The target is acyl carrier protein from Lactobacillus johnsonii.

Target sequence: MTEEEIFNKIADMISERFSIDRDKITKDLNFQNDLDADSIDFVELVMDLEDTFGAEIPDDDAEKLQTVGEAVEYIKSHQN

Starting antibody Fv, with heavy chain (HC) and light chain (LC) each numbered sequentially: VH: QVQLQESGAEVMKPGASVKISCKATGYISSHGTYEWVKQRPGHGLEWIGEIYTKYGLIYYNEKFKGKATFTADTSSNTAYMQLSSLTSEDSAVYYCARRYNGERYWGQGTTLTVSS VL: DIELTQSPATLSVTPGDSVSLSCRASQSVRRDLHWYQQKSHESPRLLIKYASILLSGIPSRFSGSGSGTDFTLSINSVETEDFGMYFCQQRGQLPRTFGGGTKLEIK

Backbone model:
């Protein structure tokens, strides 16, 4: 998948879960600072990423993903 | 396609314990979020709790703390719920449910009958 | 715990009628409100997530609306396969809670 395809899928997930206008979601969006998300929301978001992209995201790597752009880069670099 | 298969119906005596299994099959990750729900005949649905197998996080409804215990075996993609110290109030259908790719899948239900 | 009050408890209709089912939360759940259908002797089936998003394979005659505390499930032109129980569930806070259900039955 391309970066743009990955970004669009992640943005759709965020838009659905948090009721955020799709056009307000950018690569700079910070999961902790820009979303009204608790730790359960973040856990579920990471699991959605794994399901959508067929990836496994270890806990240590998930903790380092602070923005949408970082999640896009992670998924792109770990595609099989 | 994703399917959840629960263990078969159980008839138990008061004071016993039972362990219900919920096996996920199909194209699905080895870990996930399993939700357990109780339904008594002709009644609504009661959330028992949920387990996030990736992180080992478990959340119980306070009504079921000490009654229900969740475990999972990610190598077999199976979640378990144990119900202890059974009483007639525990007679119900028990469902497991799991989220995957924006969908929520439900097991077929396990009927538990506790009779004296 | 967040209490969800569903009304009416029972709704008797003829196929072809349009109906609205209500779910009210005791405090705001934003849009973290989901609708399930359960037919007799079957598992619940998720129809609508996040108040208004239809799941894949659900007929377009189903729709959902609302946010905060007041939510509605609408069925435009009820079909015979639609009879059964309808539950709302909030997932905005722990413990997750269900409404008491609305029975949709043939008149």
């Amino acid at each position: 998948m391309t970066e743009e395809e990955i970004f669009n899928k992640i943005a759709d997930m965020i838009s659905e879960r948090f009721s955020i206008d799709r056009d307000k979601i950018t690569k700079d969006l910070n999961f902790q600072n820009d979303l009204d998300a608790d730790s359960i929301d973040f856990v579920e978001l990471v699991m959605d990423l794994e399901d959508t992209f067929g990836a496994e995201i270890p806990d240590d790597d998930a903790e380092k993903l602070q923005t949408v752009g970082e999640a896009v880069e992670y998924i792109k670099s770990h595609q099989n | 396609q994703v399917q959840l298969q629960e263990s078969g119906a159980e008839v138990m005596k008061p004071g016993a314990s039972v362990k219900i299994s919920c096996k996920a099959t199909g194209y699905i990750s080895s870990h996930g979020t399993y939700e357990w729900v109780k339904q008594r005949p002709g009644h609504g649905l009661e959330w028992i709790g949920e387990i996030y197998t990736k992180y080992g996080l478990i959340y119980y409804n306070e009504k079921f703390k000490g009654k229900a215990t969740f475990t999972a075996d990610t190598s077999s993609n199976t979640a378990y719920m144990q119900l202890s110290s059974l009483t007639s109030e525990d007679s119900a259908v028990y469902y497991c449910a799991r989220r995957y790719n924006g969908e929520r899948y439900w097991g077929q239900g396990t009927t538990l009958t506790v009779s004296s | 715990d967040i209490e969800l009050t569903q009304s009416p408890a029972t709704l008797s209709v003829t196929p072809g009628d349009s109906v609205s089912l209500s779910c009210r939360a005791s405090q705001s759940v934003r849009r973290d409100l989901h609708w399930y259908q359960q037919k007799s002797h079957e598992s619940p089936r998720l129809l609508i997530k996040y108040a208004s998003i239809l799941l894949s394979g659900i007929p377009s005659r189903f729709s959902g609306s609302g946010s905060g505390t007041d939510f509605t499930l609408s069925i435009n032109s009820v079909e015979t396969e639609d009879f059964g129980m309808y539950f709302c569930q909030q997932r905005g806070q722990l413990p997750r809670t269900f409404g008491g259900g609305t029975k949709l039955e043939i008149k």

All structures and changes in binding described here come from computation, not experiment.

The first design carries HC T33S, which is predicted to be helpful. HC Thr33, in CDR-H1, only grazes target Met47, while the smaller serine lies lightly against both Met47 and Glu44. Nearby, HC Ser29 loses its hydrogen bond to target Asp51. Removing a methyl group may ease the fit, but these faint contacts do not account for the gain. This design becomes the baseline.

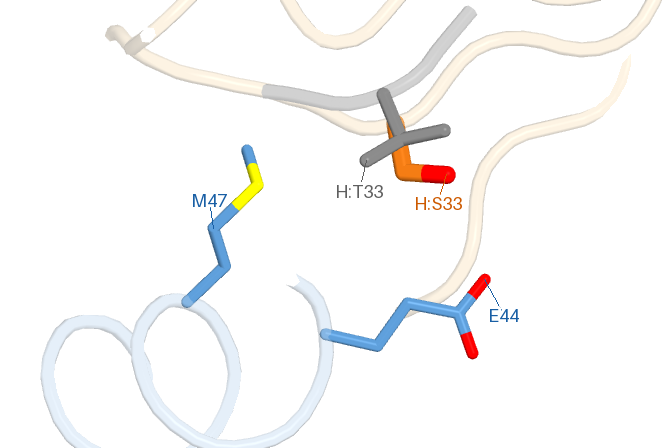
HC T33S beside target Glu44 and Met47, with the old side chain in gray, the new one in orange and target residues in blue. In every panel, a dashed line is a polar contact in that particular model; the description keeps to bonds found in a majority of the models.

With HC R99W and LC K49H, predicted affinity is far lower. In the baseline, HC Arg99 of CDR-H3 forms a salt bridge with target Asp48, despite lying near the like charge of Arg17, and LC Lys49 in the framework pairs with target Glu16. The variant cannot be placed on the target with confidence, so its contacts are unknown. Losing two positive charges against an acidic surface is a plausible cause. Neither substitution is kept.

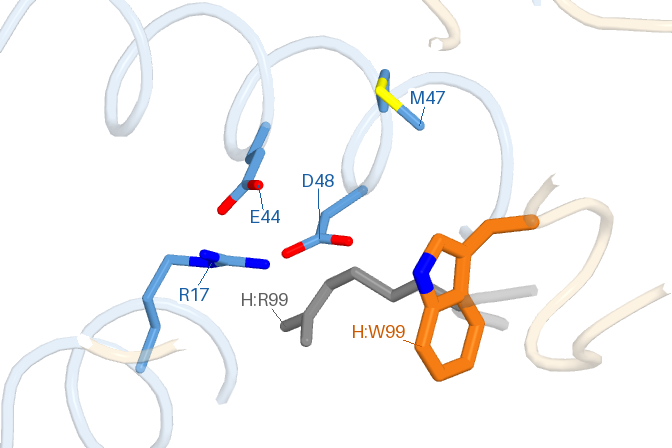
HC R99W with target Arg17, Glu44, Met47 and Asp48.

The pairing of HC N101G with LC Y50F is computed to be strongly unfavorable. HC Asn101, in CDR-H3, makes only slight contact with target Thr52, and LC Tyr50, in CDR-L2, rests against target Glu16 and Arg17. The variant binds in another orientation, with the HC Gly101 backbone hydrogen bonding to target Glu50 and LC Phe50 lying on target Asp51. A more flexible loop or the missing hydroxyl could underlie the shift, and the baseline stands.

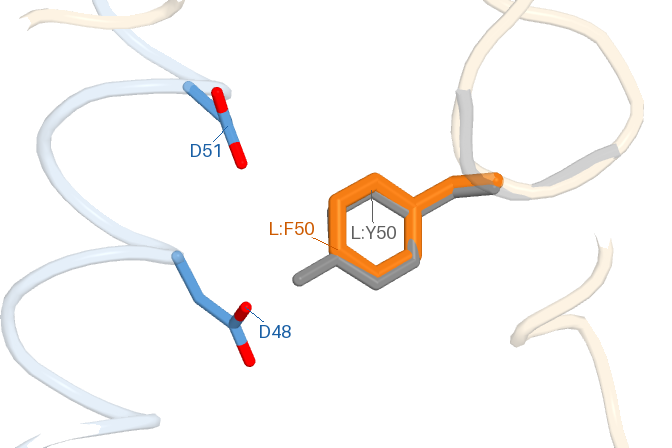
LC Y50F with target Asp48 and Asp51, the old binder laid onto the new pose.

Combining HC R99W with LC R30K is predicted to be very harmful. The baseline salt bridges at stake join HC Arg99 to target Asp48 and LC Arg30, in CDR-L1, to target Asp36. Again no reliable binding mode emerges. Lysine preserves the LC charge, and the tryptophan is common to both designs without a dependable pose, so suspicion falls on replacing HC Arg99 with a bulky, neutral ring. Both substitutions are dropped.

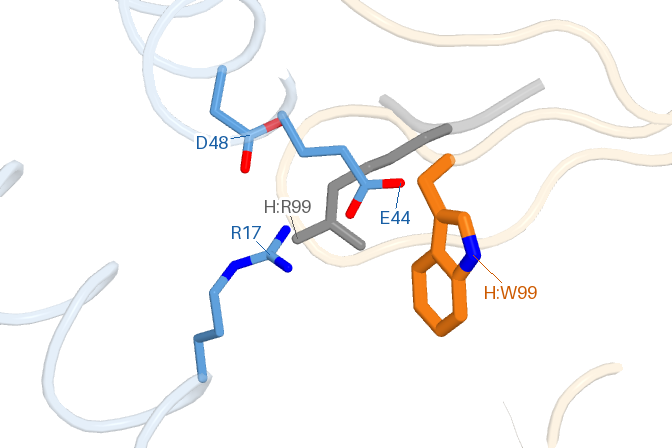
HC R99W with target Arg17, Glu44 and Asp48, the variant laid onto the earlier design's pose.

HC I28T/Y55K is predicted to be harmless, leaving affinity about where it was. In CDR-H1, HC Ile28 packs against target Gly54, whereas threonine just brushes target Glu50 and Asp51. In CDR-H2, HC Tyr55 covers target Val43 and Asp59, and lysine keeps the Val43 contact while forming a salt bridge with Glu63. Hydrogen bonds also appear from the HC Asn101 backbone to target Asp51 and from LC Tyr50 to target Arg17. Polar gains may simply offset lost packing, and the baseline is unchanged.

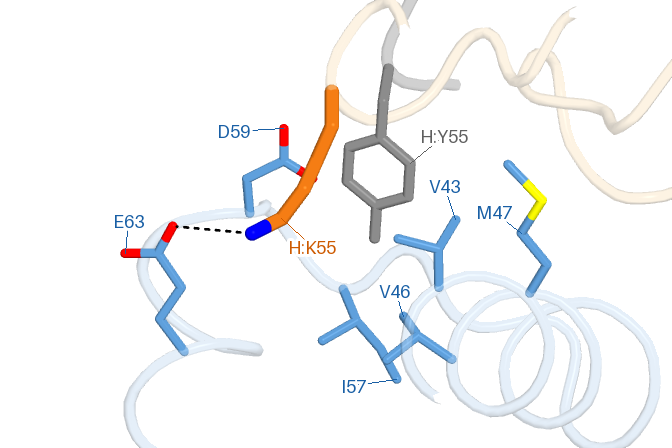
HC Y55K with target Val43, Val46, Met47, Ile57, Asp59 and Glu63.

HC G32Y, made alone, lowers predicted affinity. HC Gly32 in CDR-H1 hardly reaches target Met47, and the much larger tyrosine adds no real packing there. The same two hydrogen bonds appear as in the previous design, but HC Lys54 in CDR-H2 no longer packs against target Met47 and Glu50. The ring seems to disturb the neighboring loop while offering little in return, so glycine stays.

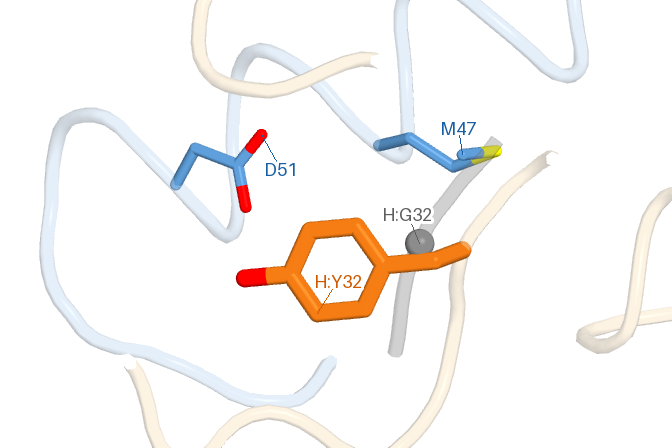
HC G32Y with target Met47 and Asp51.

HC S33L together with LC R96I is computed to be unfavorable. Where HC Ser33 lightly meets target Glu44 and Met47, leucine packs against Ile40 and Met47. In CDR-L3, LC Arg96 skims target Ile40, and isoleucine instead skims Glu44. The added hydrophobic contact comes with a changed pose. Leucine may be too large for the original fit, consistent with serine outdoing threonine, although the lost LC charge could also matter. The baseline is retained.

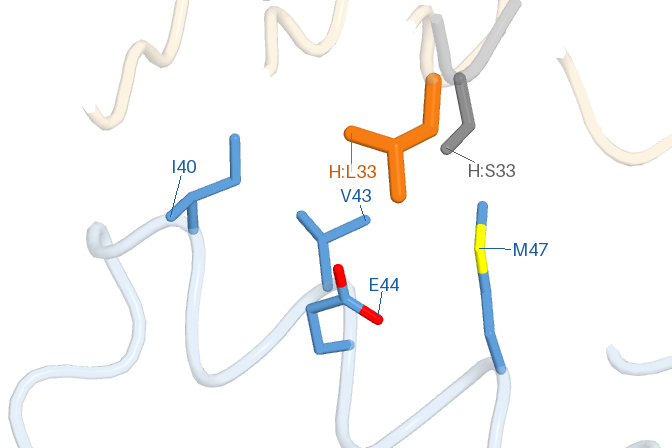
HC S33L with target Ile40, Val43, Glu44 and Met47, the old binder laid onto the new pose.

Predicted affinity falls sharply with HC Y52F/Y59F, which removes two hydroxyl groups from CDR-H2. HC Tyr52 lies across target Ile40, Val43 and Glu44 and hydrogen bonds to Glu44. Phenylalanine keeps the packing and extends it to Met47, but cannot make the bond. Either ring at HC position 59 rests on target Ile40. Target Met47 also gains contact with HC Ser33 and loses it with HC Lys54. Covering a carboxylate without supplying a polar partner may be costly, though neither hydroxyl is tested alone. Both tyrosines remain.

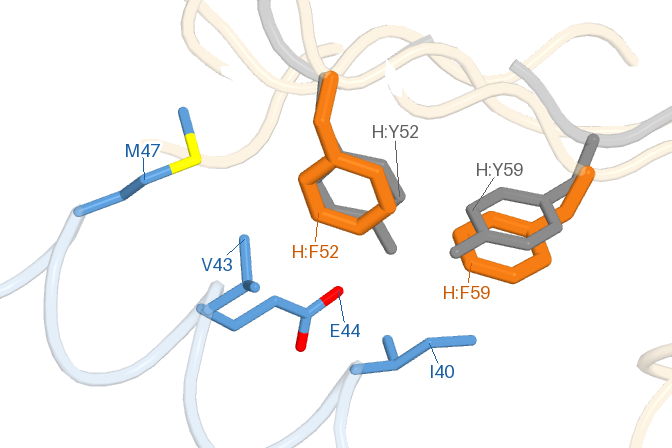
HC Y52F/Y59F with target Ile40, Val43, Glu44 and Met47.

HC R98K/R99S, in CDR-H3, is predicted to be severely harmful. HC Arg98 has only marginal contact with target Asp51, and lysine has no lasting contact at all. Serine at HC position 99 gives up the salt bridge to target Asp48 and merely grazes Asp51. LC Arg96 gains a bridge to target Glu44, while HC Lys54 loses packing on target Met47 and Glu50. Designs with either a small or a large neutral replacement for HC Arg99 have now fared badly, suggesting that its charge and reach matter. The baseline keeps both arginines.

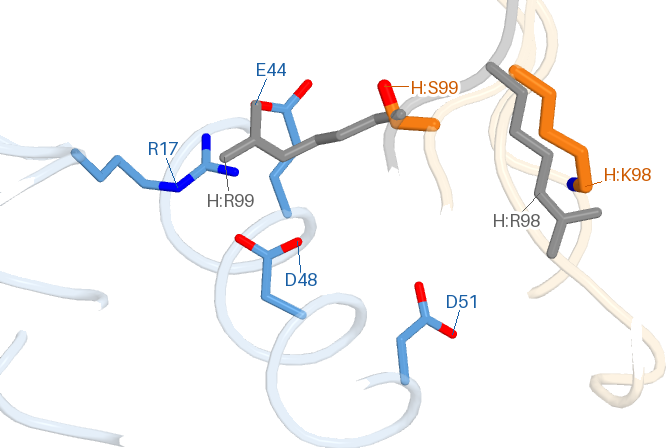
HC R98K/R99S with target Arg17, Glu44, Asp48 and Asp51.

HC G102R with LC L94I is computed to be favorable. HC Gly102 in CDR-H3 makes no consistent contact, but arginine packs against target Met13 and Asp48 and forms a salt bridge with Glu16. Its long aliphatic stem and charged tip suit this mix of hydrophobic and acidic groups. The HC Asn101 backbone gains a hydrogen bond to target Asp51, and HC Lys54 loses its packing on target Met47. In CDR-L3, LC Ile94 touches target Ile40 less than leucine does, making the arginine the likelier source of the gain. Both substitutions enter the baseline.

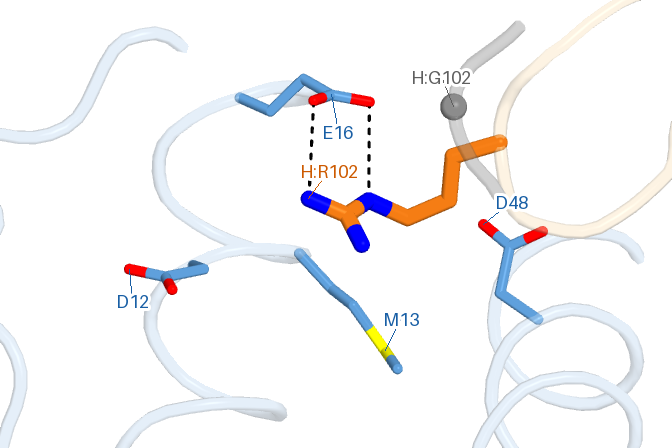
HC G102R with target Asp12, Met13, Glu16 and Asp48.

For HC N101K with LC G92S, predicted affinity is much lower. The backbone hydrogen bond from HC Asn101 to target Asp51 gives way to a different pose, in which the lysine lies against target Met47. Neither glycine nor serine at LC position 92, in CDR-L3, engages the target steadily. Since the design with HC Gly101 also shifted, asparagine may help hold the shape of CDR-H3. The design is set aside.

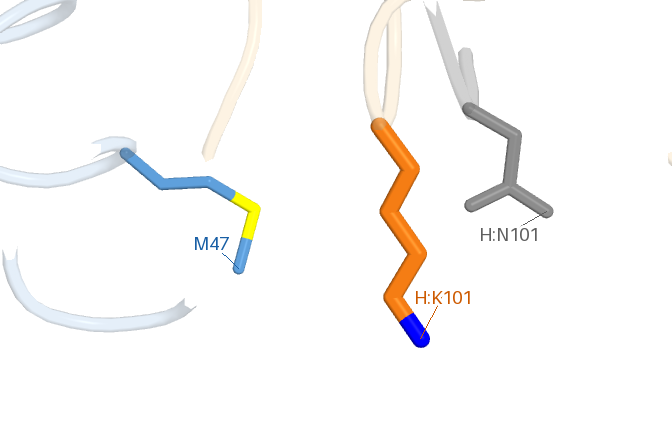
HC N101K with target Met47, the old binder laid onto the new pose.

HC Y52F/Y55R is predicted to be harmful. HC Phe52 again adds packing on target Met47, as does HC Ser33, and again lacks the hydrogen bond to target Glu44. HC Arg55 forms a salt bridge with target Asp59 but gives up the tyrosine's contact with Val43. Target Glu44 gains a bridge to HC Arg104, yet also sits close to the like charge of HC Glu50. The recurring loss with HC Phe52 hints that the hydroxyl is useful, and the baseline holds.

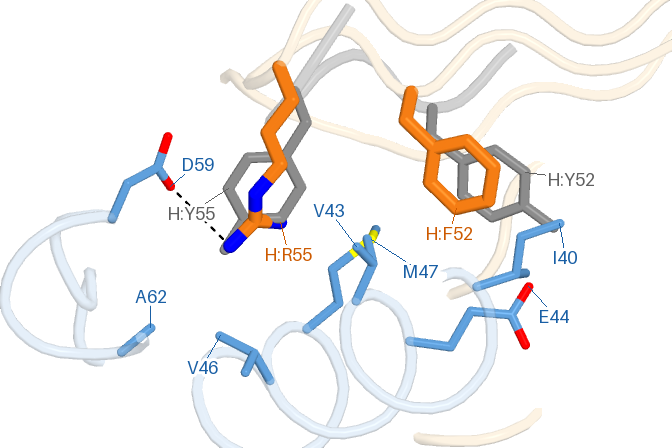
HC Y52F/Y55R with target Ile40, Val43, Glu44, Val46, Met47, Asp59 and Ala62.

HC N101K/R102S brings a large drop in predicted affinity. It replaces the asparagine whose backbone binds target Asp51 and the arginine that spans target Met13, Glu16 and Asp48. The resulting pose is too uncertain to interpret. Net charge is unchanged, which suggests that the placement of a positive group matters more than its mere presence in the loop. Neither substitution is carried forward.

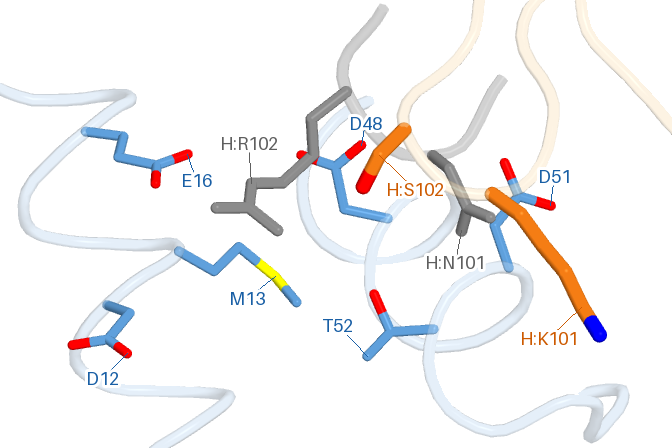
HC N101K/R102S with target Asp12, Met13, Glu16, Asp48, Asp51 and Thr52.

Predicted affinity is higher with HC K54R and LC R30K. Like the lysine, HC Arg54 packs on target Val46, forms salt bridges with Glu50 and Asp59, and hydrogen bonds to the Ile57 backbone, though it loses the packing on Glu50. Its broad guanidinium group may serve these several partners better. HC Ser29 gains a hydrogen bond to target Glu50, and HC Ser33 packs on target Met47 and takes over the Glu44 hydrogen bond from HC Tyr52. LC Lys30 lets go of target Asp36, so the benefit probably arises in the HC. The pair joins the baseline.

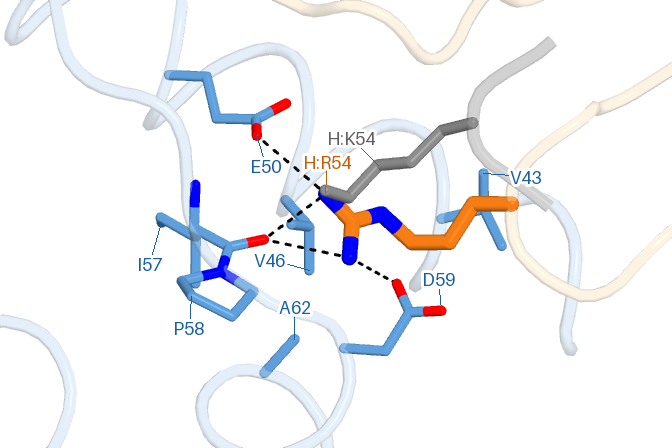
HC K54R with target Val43, Val46, Glu50, Ile57, Pro58, Asp59 and Ala62.

The single substitution LC Y50E is computed to be highly unfavorable. The tyrosine ring lies on target Glu16 and Arg17, whereas glutamate scarcely reaches Arg17, and neighboring LC Lys49 loses its packing on Glu16. The target Glu44 hydrogen bond passes back from HC Ser33 to HC Tyr52. New packing of HC Arg54 on target Val43 and a bridge from LC Lys30 to target Asp36 do not compensate. The likely costs are the lost ring and a negative charge near target Glu16, so tyrosine is retained.

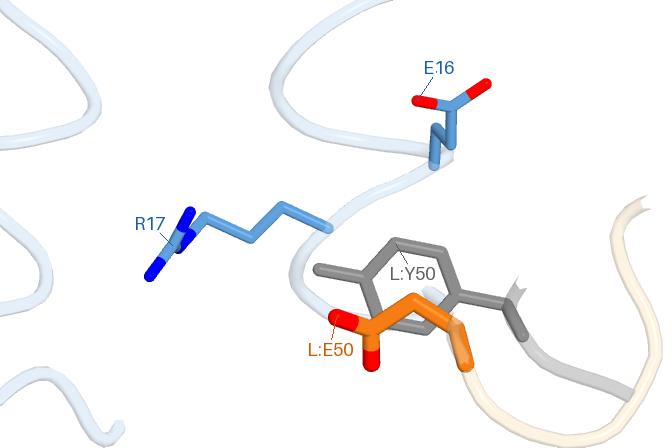
LC Y50E with target Glu16 and Arg17.

The best design overall carries HC T33S/K54R/G102R and LC R30K/L94I. Its predicted affinity is far higher than that of the starting antibody, and its interface is modelled with confidence.

Final sequence: VH: QVQLQESGAEVMKPGASVKISCKATGYISSHGSYEWVKQRPGHGLEWIGEIYTRYGLIYYNEKFKGKATFTADTSSNTAYMQLSSLTSEDSAVYYCARRYNRERYWGQGTTLTVSS VL: DIELTQSPATLSVTPGDSVSLSCRASQSVKRDLHWYQQKSHESPRLLIKYASILLSGIPSRFSGSGSGTDFTLSINSVETEDFGMYFCQQRGQIPRTFGGGTKLEIK

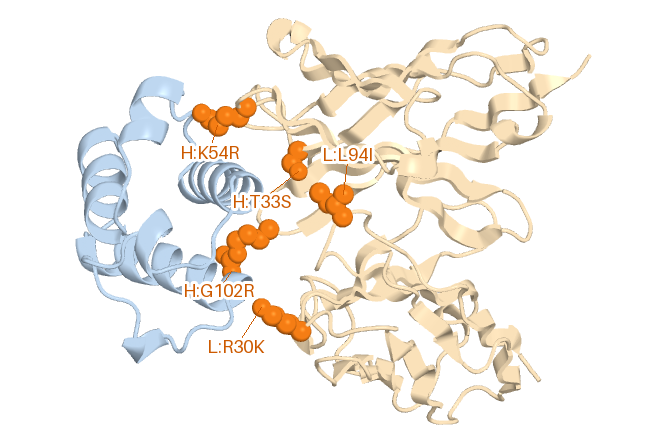
The whole final complex, with the target in pale blue, the binder in pale orange and side chains that differ from the start as orange spheres.

The predictions favor long, positive side chains placed where they can reach this target's carboxylates. HC Arg54 pairs with target Glu50 and Asp59, HC Arg99 with Glu44 and Asp48, HC Arg104 with Glu44, and HC Arg102 and LC Lys49 with Glu16. Tyrosines supply much of the packing, with HC positions 52, 55 and 59 covering the patch around target Ile40 and Val43, HC Tyr100 on Asp51, and LC Tyr50 on Glu16 and Arg17. Near target Met47, the predictions prefer glycine at HC position 32 and serine at 33, along with a hydroxyl to partner target Glu44.

They argue against bulk at those two small positions, an acid at LC position 50, and, on evidence from paired substitutions only, replacing HC Tyr52, Arg99 or Asn101. An added salt bridge or hydrophobic contact is not expected to suffice when it displaces existing contacts or moves the pose.